The starting design is a 64-residue minibinder modelled against phosphohistidine phosphatase SixA from a Pseudomonadota bacterium.

Target sequence: MEIYLVRHGIAEDPEPGQRDSERALTPEGREKAARIAKNLRRELGDGVAAIVHSPFLRARETAEIFHRQFTEASLHVGPGLTPNDNPEEGLATALALAAKKRSVMIVGHEPHLSSLASILLTGDVQANVQFKKAAVAGFEWAGKGFSRLLFLLPPRFLLY

Starting binder: MLTWKEINLKRALALGREVFLPDDPDYLKVLRDYEASGGDDDSLERLLDAVYDEDNPSDNRRKV

Computed backbone of the complex, before any changes:
């Protein structure tokens, strides 16, 4: 059972009075995310069965872009995935989907994804696993602290 | 008994000292905005996003 972690793409700066959750992807952010998703599809095939994203607009838009390449995946918004949510809540959301679907992709934010990756690898939140915008990691789930890192790819490795 | 907001703030301040020059005007602006807001959610989320934004090597940021 695989868990994939994706940080949202490059987003606009906020306009005056705009909530941070309402920031959209830039045109560059959309273009790069689309290329990354296309090339990730070449590597994973139909191996993504569900995509769950943070309710923040930039994460939703990134998830929609990835879903265009993984059309067989179900697309969800879920709790525990915003920047300041408890990463164990986000993990529980992913595991509930992965139990039904055999794999799940999470689209979220730093530093939340760093904490989630640390929990998968070590069981705590002290490991420094940083994601660039639109970076992708894959894990094989085997329990908190026992899961295996399959890859962590900065955007440049998927922009070919 | 730190909240996730407090944990994330501590991490962002530590990382910010590593990735920004001490007098970087963009970094100082997000810090001032956070402080002026009294630590509201939107300004914290902006601070987090600014500190974890590593994609432009031509900015005033140091590469980590």
């Amino acid at each position: 059972m695989e868990i994939y972690l994706v940080r949202h793409g490059i987003a606009e700066d906020p306009e005056p009075g705009q909530r941070d959750s309402e920031r959209a992807l830039t045109p560059e952010g959309r273009e790069k995310a689309a290329r990354i998703a296309k090339n990730l599809r070449r590597e994973l095939g139909d191996g993504v069965a569900a995509i769950v994203h943070s309710p923040f607009l930039r994460a939703r838009e990134t998830a929609e872009i990835f879903h265009r390449q993984f059309t067989e995946a179900s697309l969800h918004v879920g709790p525990g995935l915003t920047p300041n949510d408890n990463p164990e809540e986000g993990l529980a959301t992913a595991l509930a989907l992965a139990a039904k679907k055999r794999s799940v992709m999470i689209v979220g934010h730093e530093p939340h994804l760093s904490s989630l990756a640390s929990i998968l690898l070590t069981g705590d939140v002290q490991a420094n696993v940083q994601f660039k915008k639109a970076a992708v990691a894959g894990f094989e789930w085997a329990g908190k602290g026992f899961s295996r890192l399959l890859f962590l790819l900065p955007p440049r490795f998927l922009l070919y | 008994m730190l909240t996730w907001k407090e944990i994330n703030l501590k991490r962002a301040l530590a990382l910010g000292r590593e990735v920004f020059l001490p007098d970087d005007p963009d970094y100082l602006k997000v810090l001032r905005d956070y402080e002026a807001s009294g630590g509201d959610d939107d300004s914290l989320e902006r601070l987090l996003d600014a500190v974890y934004d590593e994609d432009n090597p031509s900015d005033n940021r140091r590469k980590v």

The binder rests on the target through its first and third helices and the loop after them. From helix 1, W4 lies against the target's N86, P87, S115 and V125, while N8 and R11 supply hydrogen bonds. Helix 3 presents acidic side chains, D42 and D49, to the target's R19, R7, R23 and K133. All structures and binding effects here are computed and would need experimental confirmation. Each variant is compared with the parent sequence, the best design up to that point.

## N8→D and D55→A

With N8→D and D55→A, predicted binding falls steeply, and no reliable pose emerges. The binder's N8 hydrogen-bonds to the target's N84 and P83 backbone, whereas D55 only grazes the target's I10. Aspartate lacks the amide that can donate to a backbone carbonyl, making position 8 the likelier cause, although it is not isolated.

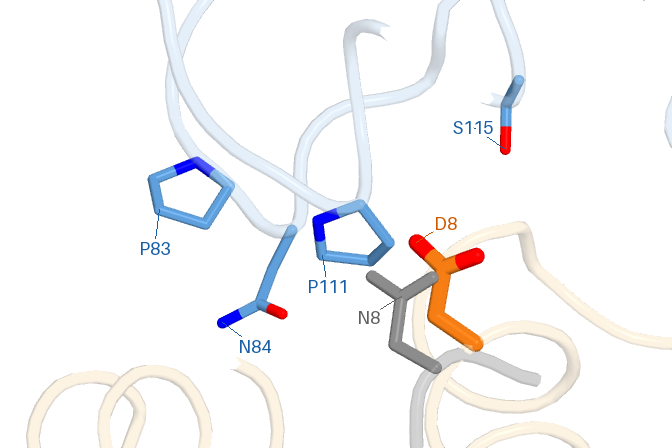
N8→D beside target P83, N84, P111 and S115, with the old side chain gray, the new one orange and target residues blue. Dashes in these pictures mark polar contacts in a single prediction; the text follows the consensus of the predictions, so the two can differ.

## E45→Y

E45→Y in helix 3 strengthens predicted binding. Glutamate sits against the target's F56 and close to the like-charged D20. Tyrosine keeps both neighbours and also reaches P83, so the gain plausibly combines relieved repulsion with broader packing. This variant becomes the parent sequence.

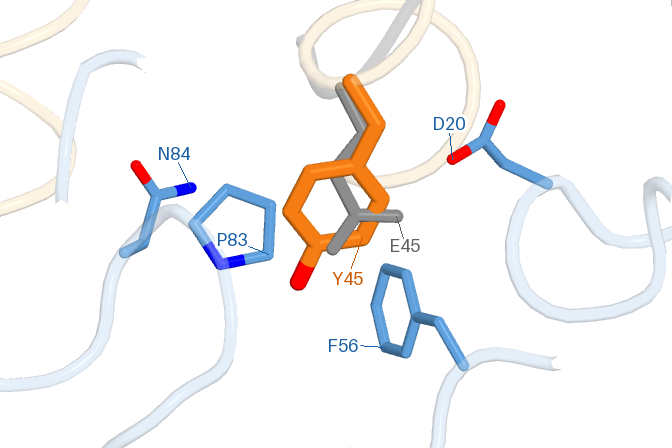
E45→Y with target D20, F56, P83 and N84.

## K5→Y

K5→Y makes the binder a poorer partner in the model. The helix 1 lysine lies along the target's N84, which tyrosine hardly reaches. A flexible chain may follow this loop more easily than a rigid ring. K5 stays.

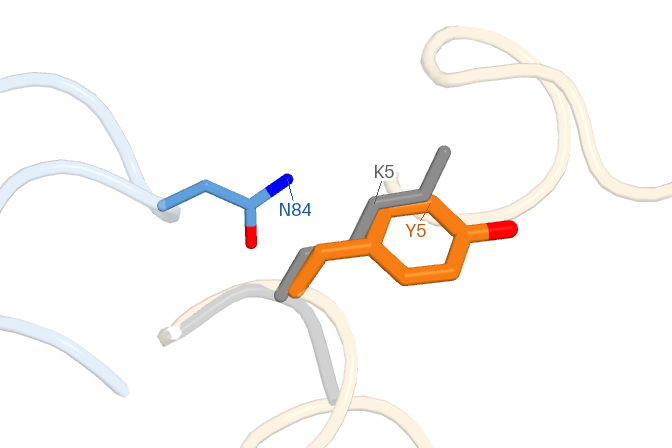
K5→Y next to target N84.

## D42→N and Y52→F

Under D42→N and Y52→F, computed binding goes down. Asparagine loses the salt bridge to the target's R19, though it hydrogen-bonds to the backbone of Q18 and D20. Phenylalanine retains tyrosine's contacts with the target's R7, E110 and P111. The lost charge pair is the clearest difference, but the edits cannot be separated, and neither is kept.

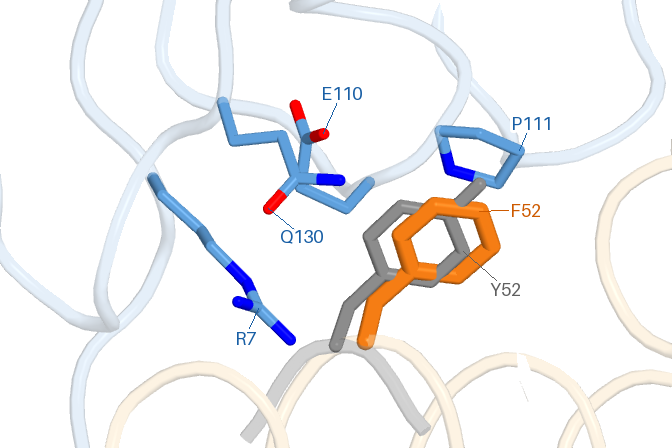
Y52→F among target R7, E110, P111 and Q130.

## D42→N and D59→Y

Pairing D42→N with D59→Y leaves predicted binding about as it is. The bridge to the target's R19 again disappears, while packing and the bond to D20's backbone survive. Position 59 has no lasting target contact, and the binder's Y45 newly touches the target's N84. Any cost at position 42 is apparently small or offset. The parent sequence stands.

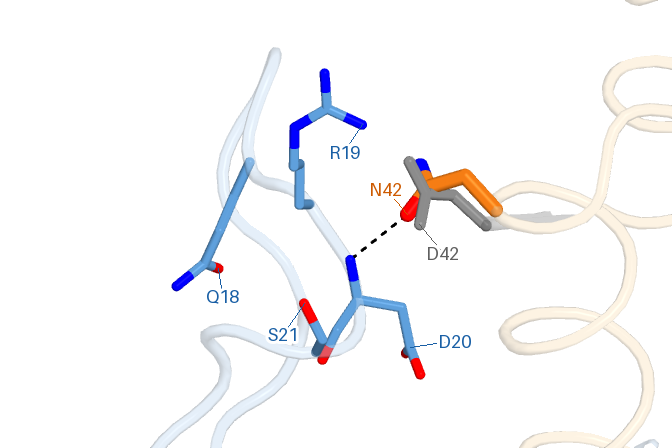
D42→N with target Q18, R19, D20 and S21.

## R17→A and D42→N

R17→A with D42→N gives a binder expected to hold the target less well. N42 now keeps only its bond to the target's D20 backbone, losing both packing and the salt bridge. Position 17 in helix 1 lies off the interface, though an indirect effect remains possible. Both edits are dropped.

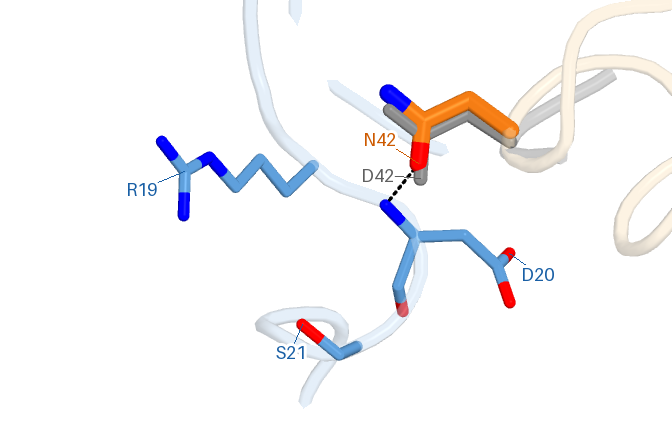
D42→N near target R19, D20 and S21.

## Y52→L and D55→S

With Y52→L and D55→S, modelled binding declines. Leucine still meets the target's E110 but loses P111 and the backbone hydrogen bond to R7, while serine merely brushes Q130. The pose moves, and the binder's N56 replaces E54 against the target's K132. A ring at 52 may help seat this loop, and the parent sequence is retained.

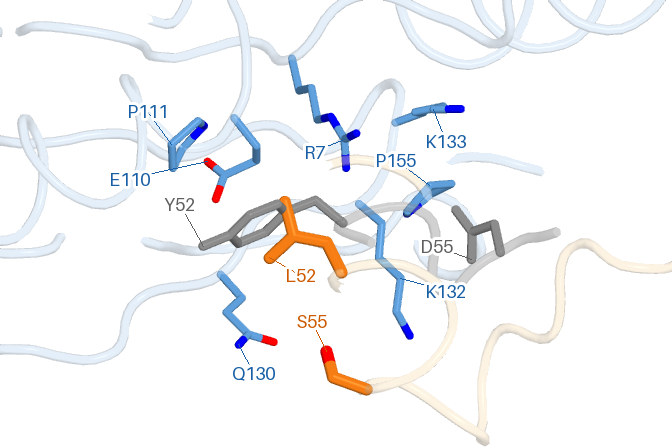
Y52→L and D55→S with target R7, E110, P111, Q130, K132 and K133.

## D59→Y and K63→R

D59→Y and K63→R together strengthen computed binding. Neither position in the binder's tail touches the target consistently, before or after, so the contacts do not explain the gain. Both edits enter the parent sequence.

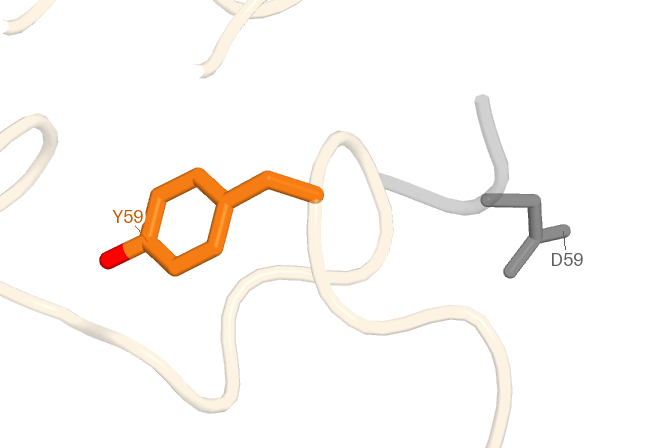
D59→Y, with the old binder laid onto the new pose and no target residue close enough to draw.

## L48→T and D49→L

L48→T and D49→L make the predicted binding much worse. Threonine preserves contact with the target's P111, but leucine at 49 cannot form aspartate's salt bridges to R7, R23 and K133. The binder shifts, its D42 loses hold of the target's R19 and D20, and its D53 approaches the like-charged D13 of the target. Removing the acid from this basic cluster is the probable cause. Neither edit is adopted.

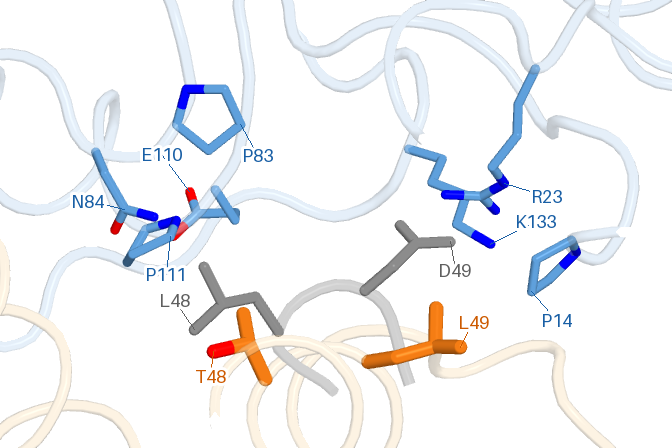
L48→T and D49→L with target P14, R23, P83, P111 and K133.

## D49→E and Y52→F

With D49→E and Y52→F, predicted binding goes up. The longer acid retains the target's R23 and K133 and exchanges R7 for R58, despite nearing the acidic D20, which now pairs with the binder's R46. F52 keeps the target's R7 and P111 but leaves E110. Since Y52→F also appears in an earlier, weaker variant, its own contribution is uncertain. Both edits are carried forward.

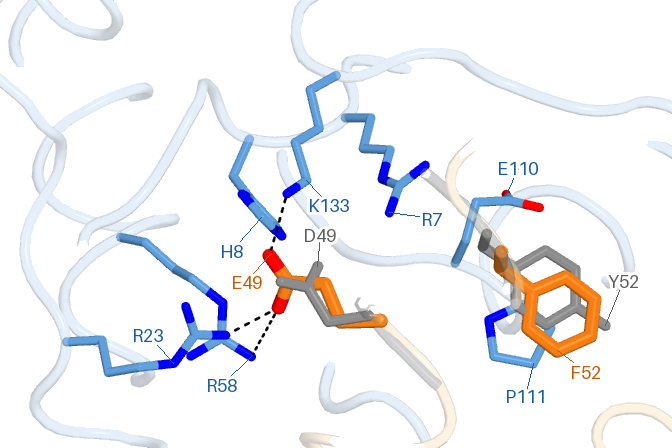
D49→E and Y52→F with target R7, R23, R58, E110, P111 and K133.

## R46→Y and A50→F

R46→Y and A50→F in helix 3 strengthen modelled binding. Tyrosine gives up arginine's links to the target's D20 and Q18 backbone, but keeps P14, lies against R23 and hydrogen-bonds to D13. A ring bearing a hydroxyl seems suited to this mixed surface. Position 50 makes no persistent target contact, yet may contribute indirectly. Both join the parent sequence.

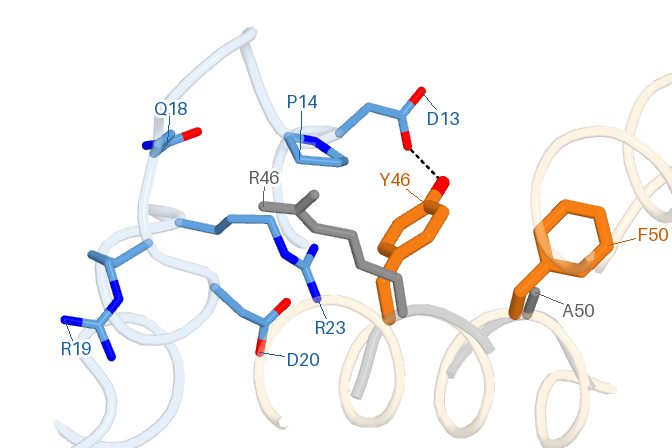
R46→Y and A50→F with target D13, P14, Q18, D20 and R23.

## L48→Y and E54→Y

L48→Y with E54→Y yields a binder predicted to bind less well. Y48 extends beyond the target's P111 to P83 and N84, hydrogen-bonding to the latter, while Y54 leaves K132 and only skims Q130. The binder's W4 also loses the target's D85, and its E49 rearranges. These losses may outweigh the added contacts at 48. Both edits are discarded.

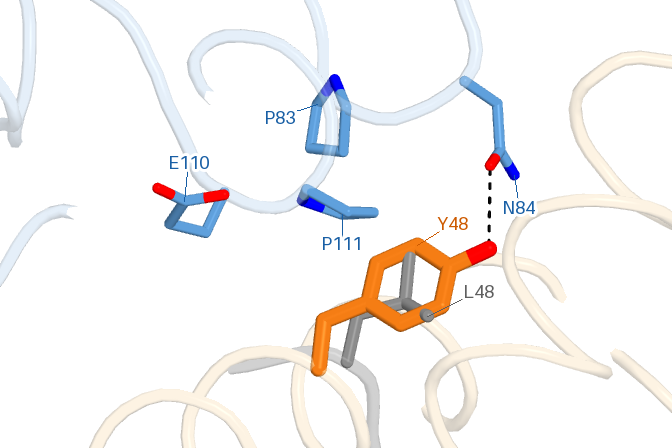
L48→Y with target P83, N84, E110 and P111.

## E49→D

With E49→D, computed binding stays roughly level. Aspartate keeps the target's R23 and R58, trades K133 for R7, and hydrogen-bonds to the target's H8. Charge appears to matter more than length here, which cautions against crediting glutamate alone for the earlier gain. E49 remains.

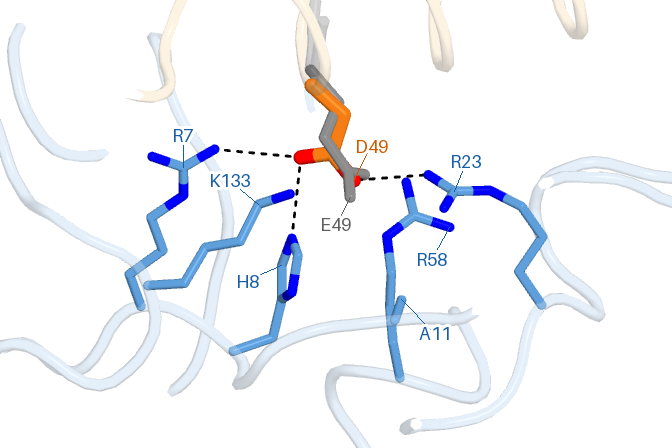
E49→D among target R7, H8, R23, R58 and K133.

## N8→P and D42→W

N8→P and D42→W sharply weaken predicted binding, leaving no dependable pose. Proline cannot reproduce the hydrogen bonds to the target's P83 and N84 and may distort helix 1. Tryptophan puts uncharged bulk where an acid pairs with the target's R19. Either could be responsible, and neither is kept.

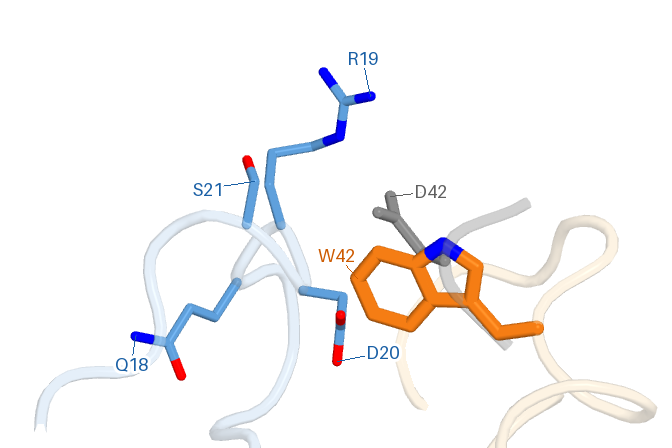
D42→W, with the variant laid onto the earlier pose, near target Q18, R19, D20 and S21.

## R11→T and D55→E

R11→T and D55→E make the binder a weaker partner in the prediction. Threonine is probably too short to replace arginine's hydrogen bonds to the target's S115 and V125 backbone. E55 still touches the target's K132 but loses aspartate's salt bridge. Both losses may count, and the parent sequence is unchanged.

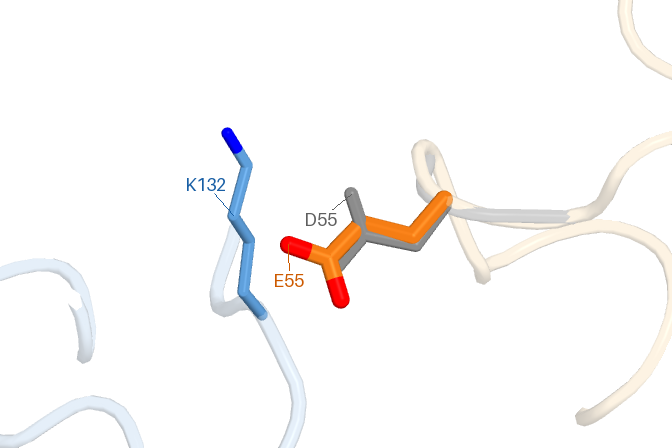
D55→E beside target K132.

## N8→H

With N8→H, expected binding drops. Histidine keeps the target's P83 backbone and P111 and gains H112 and S115, but loses the hydrogen bond to N84. The binder's W4 meanwhile loses S115 and bonds to N86. The compact amide seems to fit this site better than a ring, so N8 stays.

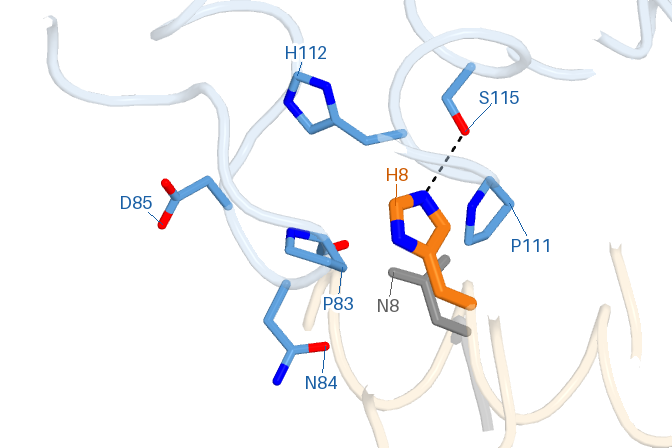
N8→H with target P83, N84, P111, H112 and S115.

## The resulting design

The best design carries E45→Y, R46→Y, D49→E, A50→F, Y52→F, D59→Y and K63→R. It is predicted to bind far better than the start, with a confidently modelled interface.

Final binder: MLTWKEINLKRALALGREVFLPDDPDYLKVLRDYEASGGDDDSLYYLLEFVFDEDNPSYNRRRV

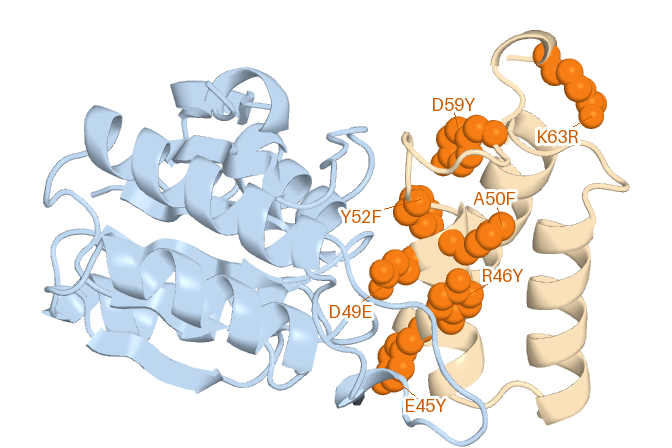
The final complex, with the target pale blue, the binder pale orange and side chains that differ from the start as orange spheres.

On helix 1, the predictions favor lysine at 5, asparagine at 8 for the target's P83 and N84, and arginine at 11 for S115 and V125. The binder's W4 packs broadly but is never varied. On helix 3, they favor tyrosines at 45 and 46, leucine at 48 against the target's P111, and either acid at 49 within its basic cluster. Aspartate at 42 is the safer partner for the target's R19. The following loop appears to want an aromatic residue at 52 and acids near the target's K132 and K133.

The predictions argue against replacing the binder's N8, putting a hydrophobic residue at 49, or leaving an acid at 45 beside the target's D20. Many of these preferences rest on paired edits and remain provisional.